# Mutations in a minibinder against a YdhG-like protein

The target was a YdhG-like domain-containing protein from Sorangium.

Target sequence: MSEDPAVAALLSEYPPAAQQLTLRVRKLLLRIIPDVHEHVFPGWRIISFRMGDAQKHQICWLAPQRFGVNLGFEHGAELPDPGGLLTGDAKRARNVHIRSAKDVDVAKIAALVAAAVELRRDR

Starting binder sequence: MTLREFKRLLKRERKEDRAALREVLREFPEMLGISSESASEFFDDDDDDDLDVAYTVAINIINDELEAQ

Structure prediction before any mutation:
């Protein structure tokens, strides 16, 4: 997946396992977010995902780490989380810590993303 | 100031004073390895959601660095 030079540049700074995890989750996000628009913030070291090009606010972001990847949700406190995946102490933002291939639970991640998409549509 | 001290400052200001949190993140981006120019690129003064995301990302950057030590 070398289609986006900004993504490749960001990931090149991280160990191969973290790159692989980030790309696996990225592929899922690009598949399930309608009208998805991706933007890399190199300074903040995140990949932002918006639904539609007119939307200011993101559905979620990916932040590579040395030992995994974090999947963040701007309004995570408002999402149903029966699996208990969301962590964080911001007012509304939350994230999922993904540290190995087994943490890439496609069904649970897809459910969170779908809920975040619906929350954005309902606003 | 150490990364642990910076993390405590961020957590305190997030809990107590959002305006102060905004100022700390704008004033010390180099603690996160972020240039002042890059810090403002993501960070809208009028948007509390941007502040929440910036705080969350900042804590994650700090934790990643501390774990790598």

Every structure and outcome described here was computed, and none was measured.

## Trial 1: F43V

Binder Phe43 lay in a loop and made no lasting contact with the target. With valine in its place, the design ranked higher. Val43 also stayed clear of the target, while binder Ala39 lost a backbone hydrogen bond to target Trp44, so the contacts did not explain the gain. This variant became the baseline, the running best on which further mutations were made and against which they were compared.

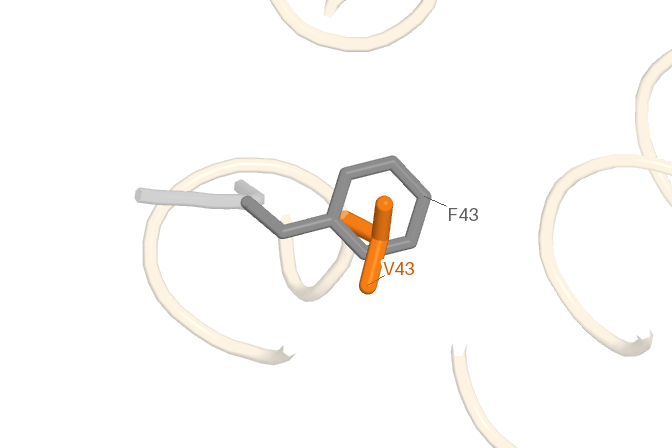
F43V, with no target residue near enough to draw; close-ups show the old side chain in gray, the new one in orange and target residues in blue. Each close-up shows one of several predicted models, with close polar atoms joined by dashes; the text goes by what most predictions agree on, which may be fewer bonds.

## Trial 2: N60Y

In the binder's fourth helix, Asn60 formed hydrogen bonds to target Asn95 and, through its backbone, to target Gln65. Tyrosine left predicted affinity essentially unchanged and was not kept. It hydrogen-bonded to target Trp61 and Asn95 and also lay against Ala63 and Asn70. These additions may have been offset by losses nearby, including the contact of binder Val57 with target Trp61.

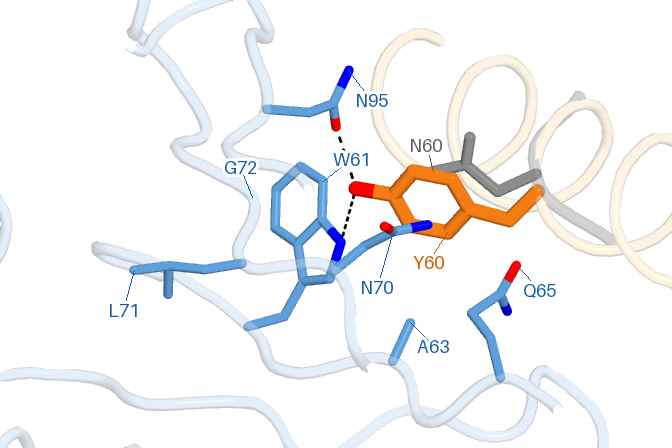
N60Y among target Trp61, Ala63, Gln65, Asn70 and Asn95.

## Trial 3: V53I/A58R

Both mutations fell in the fourth helix, where Val53 rested against target Trp61 and Glu74, and Ala58 only grazed target Trp44. The variant was predicted to bind far worse and was discarded. It could not be placed reliably on the target, so its contacts were unknown. Either larger side chain might have crowded the interface or disturbed the binder's fold.

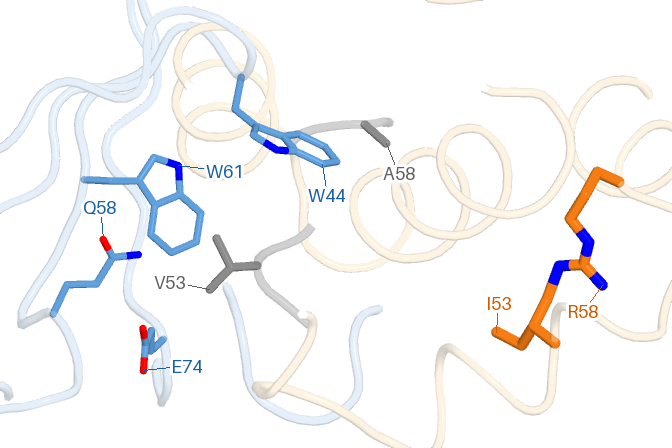
V53I/A58R laid onto the baseline's pose, with target Trp44, Gln58, Trp61 and Glu74.

## Trial 4: D50L/D52Y

Near the start of the fourth helix, Asp50 sat close to the like-charged target Glu74. Binder Asp52 lay along the target loop from Ala90 to Ala93 and hydrogen-bonded to its backbone. The predicted effect of replacing both was neutral, and the baseline stood. Leu50 met target Lys56 and His57, while Tyr52 touched target Ala90 and Lys91 without the backbone bonds. New packing and relief of repulsion may have balanced the lost polar contacts.

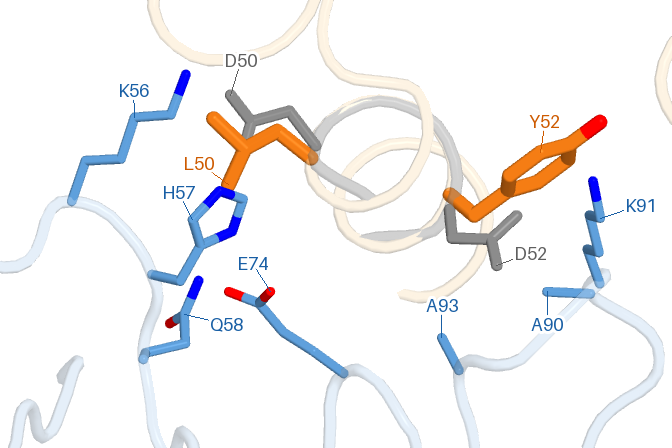
D50L/D52Y with target Lys56, His57, Glu74, Ala90, Lys91 and Ala93.

## Trial 5: T56Y/N60L

Binder Thr56 touched target Trp61, and one helical turn later Asn60 hydrogen-bonded to target Gln65 and Asn95. Predicted affinity decreased sharply when both were replaced, and the pair was dropped. Tyr56 made no contact with target Trp61, reaching instead to Thr87, Gly88, Ala90, Arg94 and Asn95. Binder Leu60 touched target Asn70 but formed no hydrogen bonds. Excess bulk at position 56, lost polarity at position 60, or both could have been responsible.

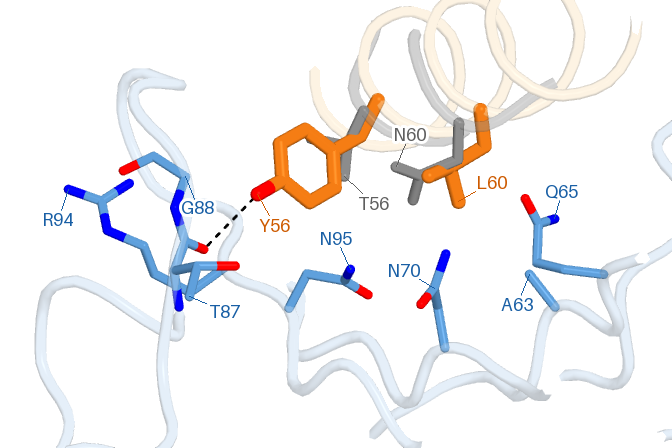
T56Y/N60L with target Gln65, Asn70, Thr87, Gly88, Arg94 and Asn95.

## Trial 6: D52R

This mutation reversed the charge of binder Asp52, which hydrogen-bonded to the backbone of target Lys91, Arg92 and Ala93. The variant ranked far lower and was rejected. Arg52 still touched target Lys91, but it lost those bonds and brought a positive charge near target Arg92. Because the variant carrying Tyr52 had shed the same bonds without a net penalty, repulsion from this basic loop seemed the likelier cause.

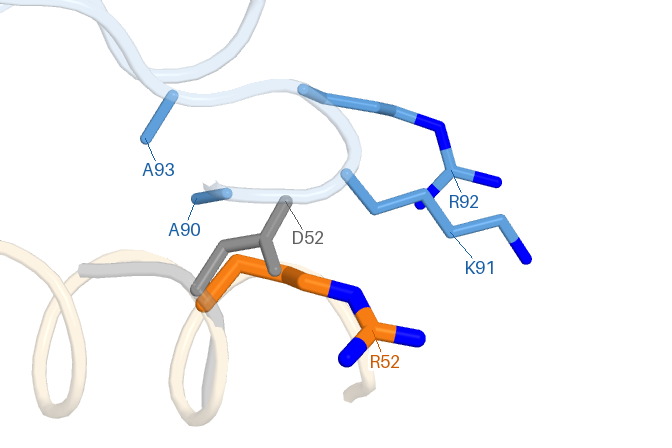
D52R beside target Ala90, Lys91, Arg92 and Ala93.

## Trial 7: L32G/A39T

Leu32, in a binder loop, leaned on target Trp44 and made a backbone hydrogen bond to target Arg45. Ala39, in the binder's third helix, only brushed that tryptophan. The predicted effect was negative, so neither mutation was retained. Thr39 made fuller contact with target Trp44, but Gly32 had no stable hold on the target. Removing leucine plausibly uncovered part of the ring and loosened the loop, although its effect was not separated from that of A39T.

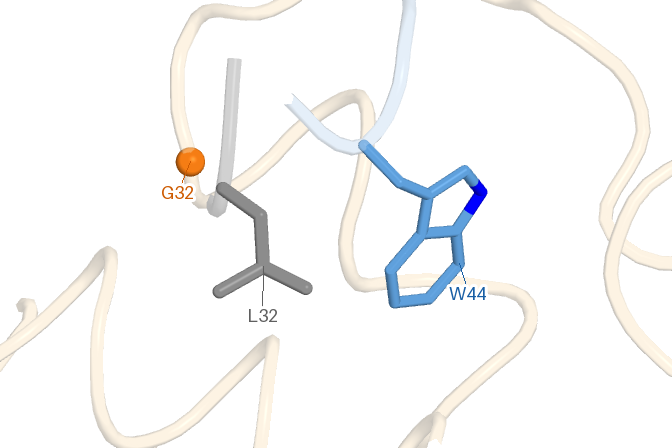
L32G beside target Trp44.

## Trial 8: S38Q/V57F

Ser38, in the third helix, hydrogen-bonded through its backbone to target Trp44. Val57, in the fourth, faced a hydrophobic patch formed by target Trp44, Ile46 and Trp61. The double mutation was expected to enhance affinity and was carried into the baseline.

Gln38 preserved the backbone bond and added contact with target Gly43. Phe57 touched the same residues as valine had, but its larger ring may have filled the space between the tryptophans more completely. Elsewhere, binder Asn60 gained a hydrogen bond to target Asn70. Neither mutation could be credited alone.

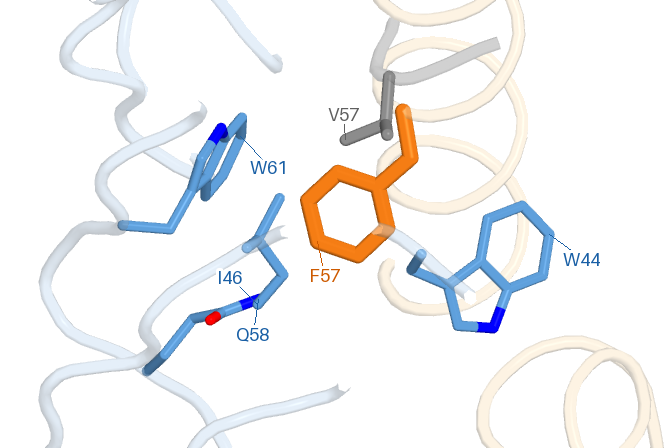
V57F with target Trp44, Ile46, Gln58 and Trp61.

## Trial 9: I61E

Further along the fourth helix, Ile61 nestled against target Trp44 and Arg45. Glutamate here was expected to reduce affinity greatly, and isoleucine was kept. Glu61 formed a salt bridge with target Arg45 and a hydrogen bond to target Gln65, but it no longer covered the tryptophan, and binder Leu32, Ile34 and Glu41 also lost contacts. The new polar bonds apparently could not make up for the loss of hydrophobic packing.

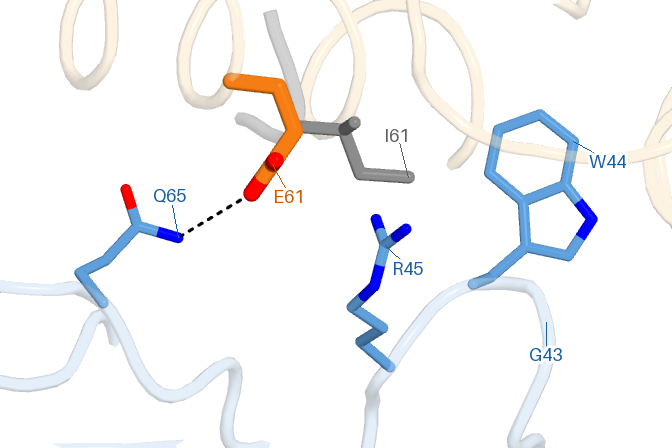
I61E with target Gly43, Trp44, Arg45 and Gln65.

## Trial 10: A39V/T56V

Binder Ala39 lay just within reach of target Trp44, while binder Thr56 sat against target Trp61 and Ala93. With valine at both positions, predicted affinity increased, and the variant became the baseline. Each valine kept its predecessor's contacts, and binder Asp50 gained a hydrogen bond to target His57. Valine resembles threonine in shape but has a methyl group in place of the hydroxyl, which may have suited the nonpolar neighbours of position 56. A contribution from Val39 remained possible.

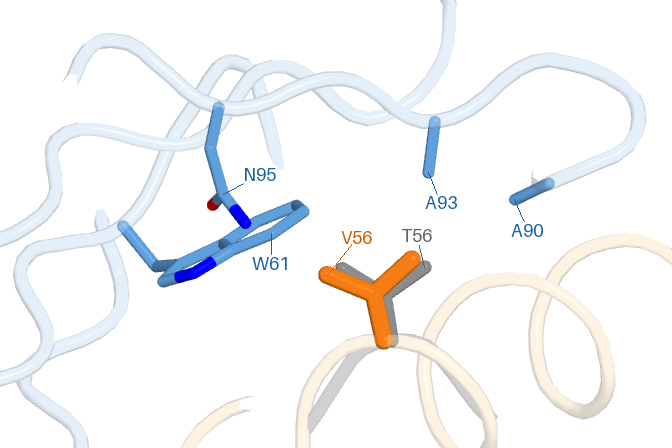
T56V with target Trp61, Ala90, Ala93 and Asn95.

## Trial 11: N60E

In this baseline, binder Asn60 hydrogen-bonded to target Asn70 and Asn95. The glutamate variant ranked about level and was not adopted. Glu60 retained those bonds, added one to target Trp61 and rested against target Asn70. The cost of drawing a charged group out of water may have cancelled any benefit.

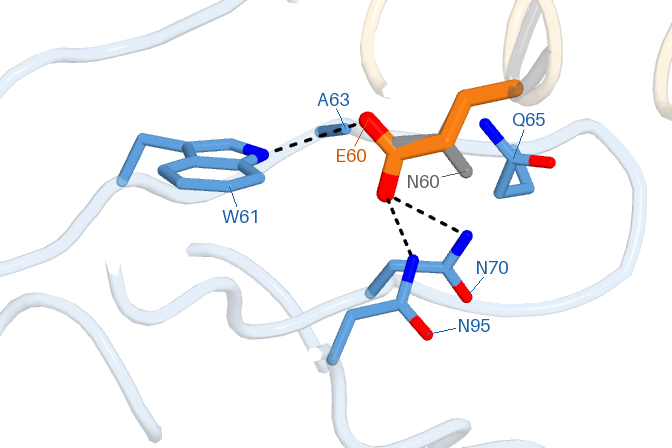
N60E with target Trp61, Ala63, Gln65, Asn70 and Asn95.

## Trial 12: R8A/N60E

The same replacement of Asn60, the partner of target Asn70 and Asn95, was combined with alanine at Arg8, a first-helix residue without persistent target contact. Predicted affinity was about the same, and the baseline remained. Glu60 repeated its earlier contacts and Ala8 made none, suggesting that the arginine mattered little to the interface.

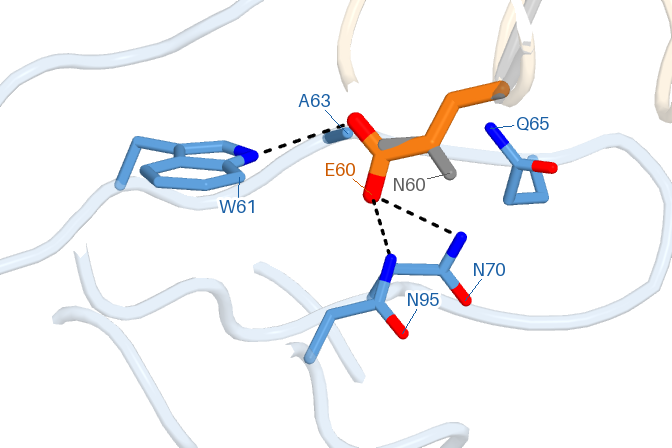
N60E in the R8A/N60E variant, with target Trp61, Asn70 and Asn95.

## Trial 13: N60E/E67A

Here the mutation of Asn60 was paired with shortening of Glu67, which met target Phe67 near the end of the binder's fourth helix. The pair had no appreciable predicted effect and was set aside. Glu60 again hydrogen-bonded to target Trp61, Asn70 and Asn95, while Ala67 scarcely reached the phenylalanine. Since N60E alone had been neutral, close contact at binder position 67 appeared dispensable.

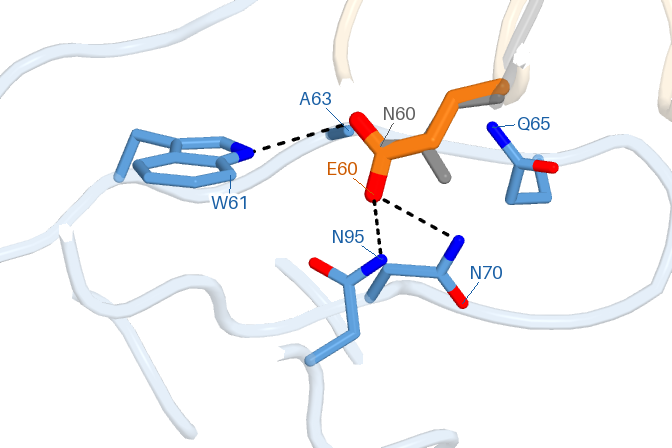
N60E in the N60E/E67A variant, with target Trp61, Asn70 and Asn95.

## Trial 14: Q38L/D50W

Binder Gln38 made a backbone hydrogen bond to target Trp44. Binder Asp50, though near target Glu74, formed a salt bridge with target Lys56 and a hydrogen bond to target His57. The variant was predicted to bind worse and was not retained.

Leu38 lay against target Gly43 and Trp44 without the backbone bond, and Trp50 touched target Lys56 and bonded to its backbone. Leucine had been tolerated at position 50 in an earlier pair, so loss of the acid alone was an unconvincing explanation. The bulk of tryptophan may have mattered, as may changes around target Trp44, which lost its contact with binder Leu32.

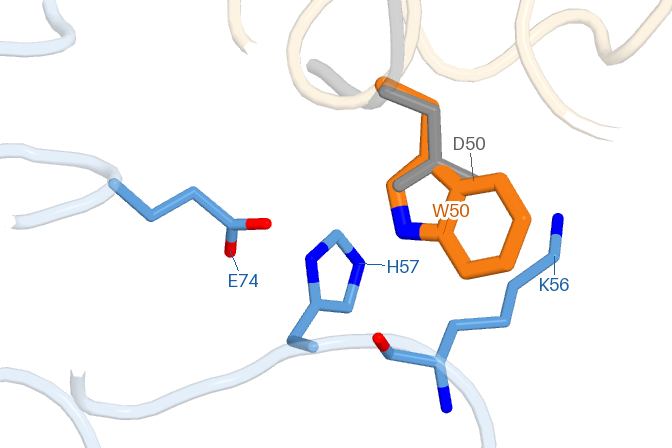
D50W with target Lys56, His57 and Glu74.

## Trial 15: V24A/F57V

Val24, in the second helix, had no regular target partner, whereas binder Phe57 covered target Trp44, Ile46 and Trp61. Shrinking both decreased predicted affinity, and the baseline was kept. Val57 reached the same target residues with a smaller surface. The result agreed with trial 8 in suggesting a preference for phenylalanine, although V24A might also have weakened the binder's own packing.

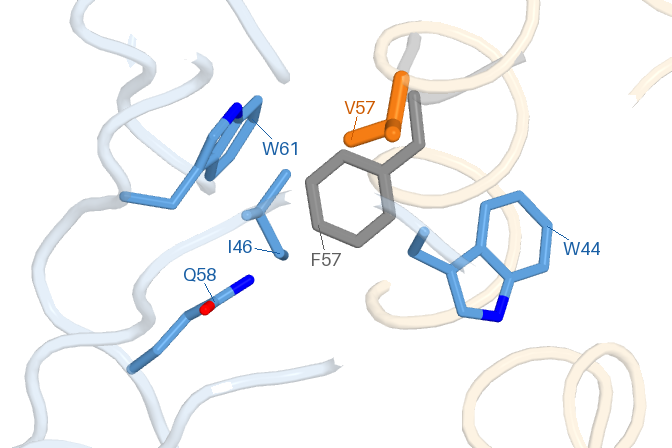
F57V with target Trp44, Ile46, Gln58 and Trp61.

## Trial 16: E67A

Binder Glu67, which lay against target Phe67, was now mutated alone. The variant ranked alongside the baseline and did not replace it. Ala67 still contacted the ring, consistent with the carboxylate contributing little at this end of the helix.

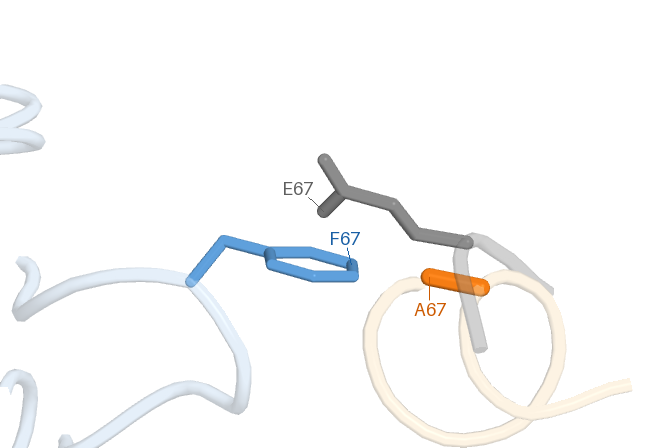
E67A beside target Phe67.

## Trial 17: K11E/D17S

Lys11, in the first helix, formed a salt bridge with target Asp89, and Asp17, in a binder loop, had no sustained target contact. The variant was predicted to bind about equally well and was not carried forward. Glu11 placed a negative charge near target Asp89, while Ser17 remained out of contact. Tolerance of this reversal suggested that the salt bridge was worth little, perhaps because water screened it.

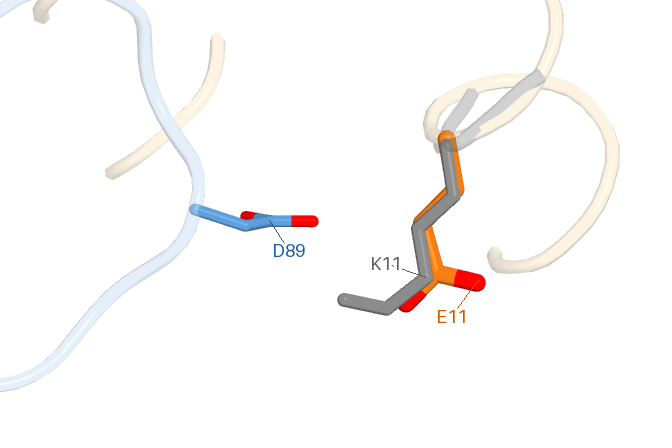
K11E beside target Asp89.

## Trial 18: F6L/V56T

Phe6, in the first helix, did not consistently touch the target, while binder Val56 rested against target Trp61 and Ala93. The double mutant ranked lower and was discarded. Leu6 stayed away from the target and Thr56 kept valine's partners, but binder Leu32 lost contact with target Trp44, and binder Asp50 lost its salt bridge to target Lys56. Together with trial 10, this pointed to a preference for valine over threonine, though an effect of F6L on the fold could not be excluded.

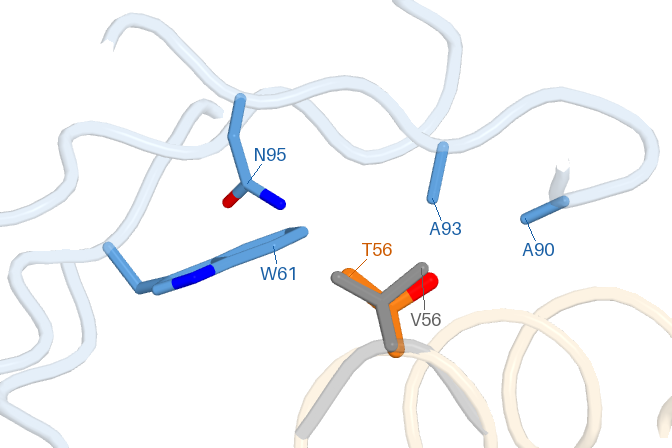
V56T with target Trp61, Ala90, Ala93 and Asn95.

## The S38Q/A39V/F43V/T56V/V57F design

The best design overall was the baseline established in trial 10, which also carried the mutations from trials 1 and 8. It ranked far higher than the starting design, and its interface was predicted with confidence.

Final binder sequence: MTLREFKRLLKRERKEDRAALREVLREFPEMLGISSEQVSEFVDDDDDDDLDVAYVFAINIINDELEAQ

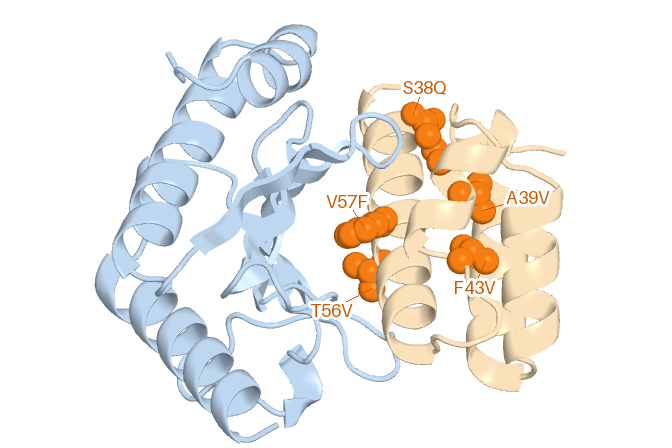
The final complex, with the target in pale blue, the binder in pale orange and side chains that differ from the start as orange spheres.

The predictions favored a binder that laid its fourth helix across target Trp44, Ile46 and Trp61 with closely fitting hydrophobic side chains. The preferred set was Val53, Val56, an aromatic Phe57 and Ile61, with binder Leu32, Ile34, Phe42 and Ala54 further enclosing target Trp44. Support for Val56 and Phe57 came from mutations in both directions, though always with a second change present. Gln38 and Val39 were never tested alone, and the benefit of Val43 had no evident source in the contacts.

Around this centre, the best-ranked design used Asp52 to bond to the backbone of the target's basic Lys91 to Ala93 loop, and Asp47 and Asp50 to engage target Lys56 and His57. Binder position 60 accepted asparagine, tyrosine or glutamate, all able to form hydrogen bonds, while positions 8, 11, 17 and 67 tolerated the replacements tried.

The clearest things to avoid were arginine at binder position 52 and glutamate at position 61. The predictions also disfavored paired mutations that enlarged positions 53 and 58, combined a bulky residue at 56 with a nonpolar one at 60, removed the Leu32 side chain, or put leucine at 38 with tryptophan at 50. Overall, they favored snug nonpolar coverage of the target's Trp44 and Trp61 over simply adding polar bonds.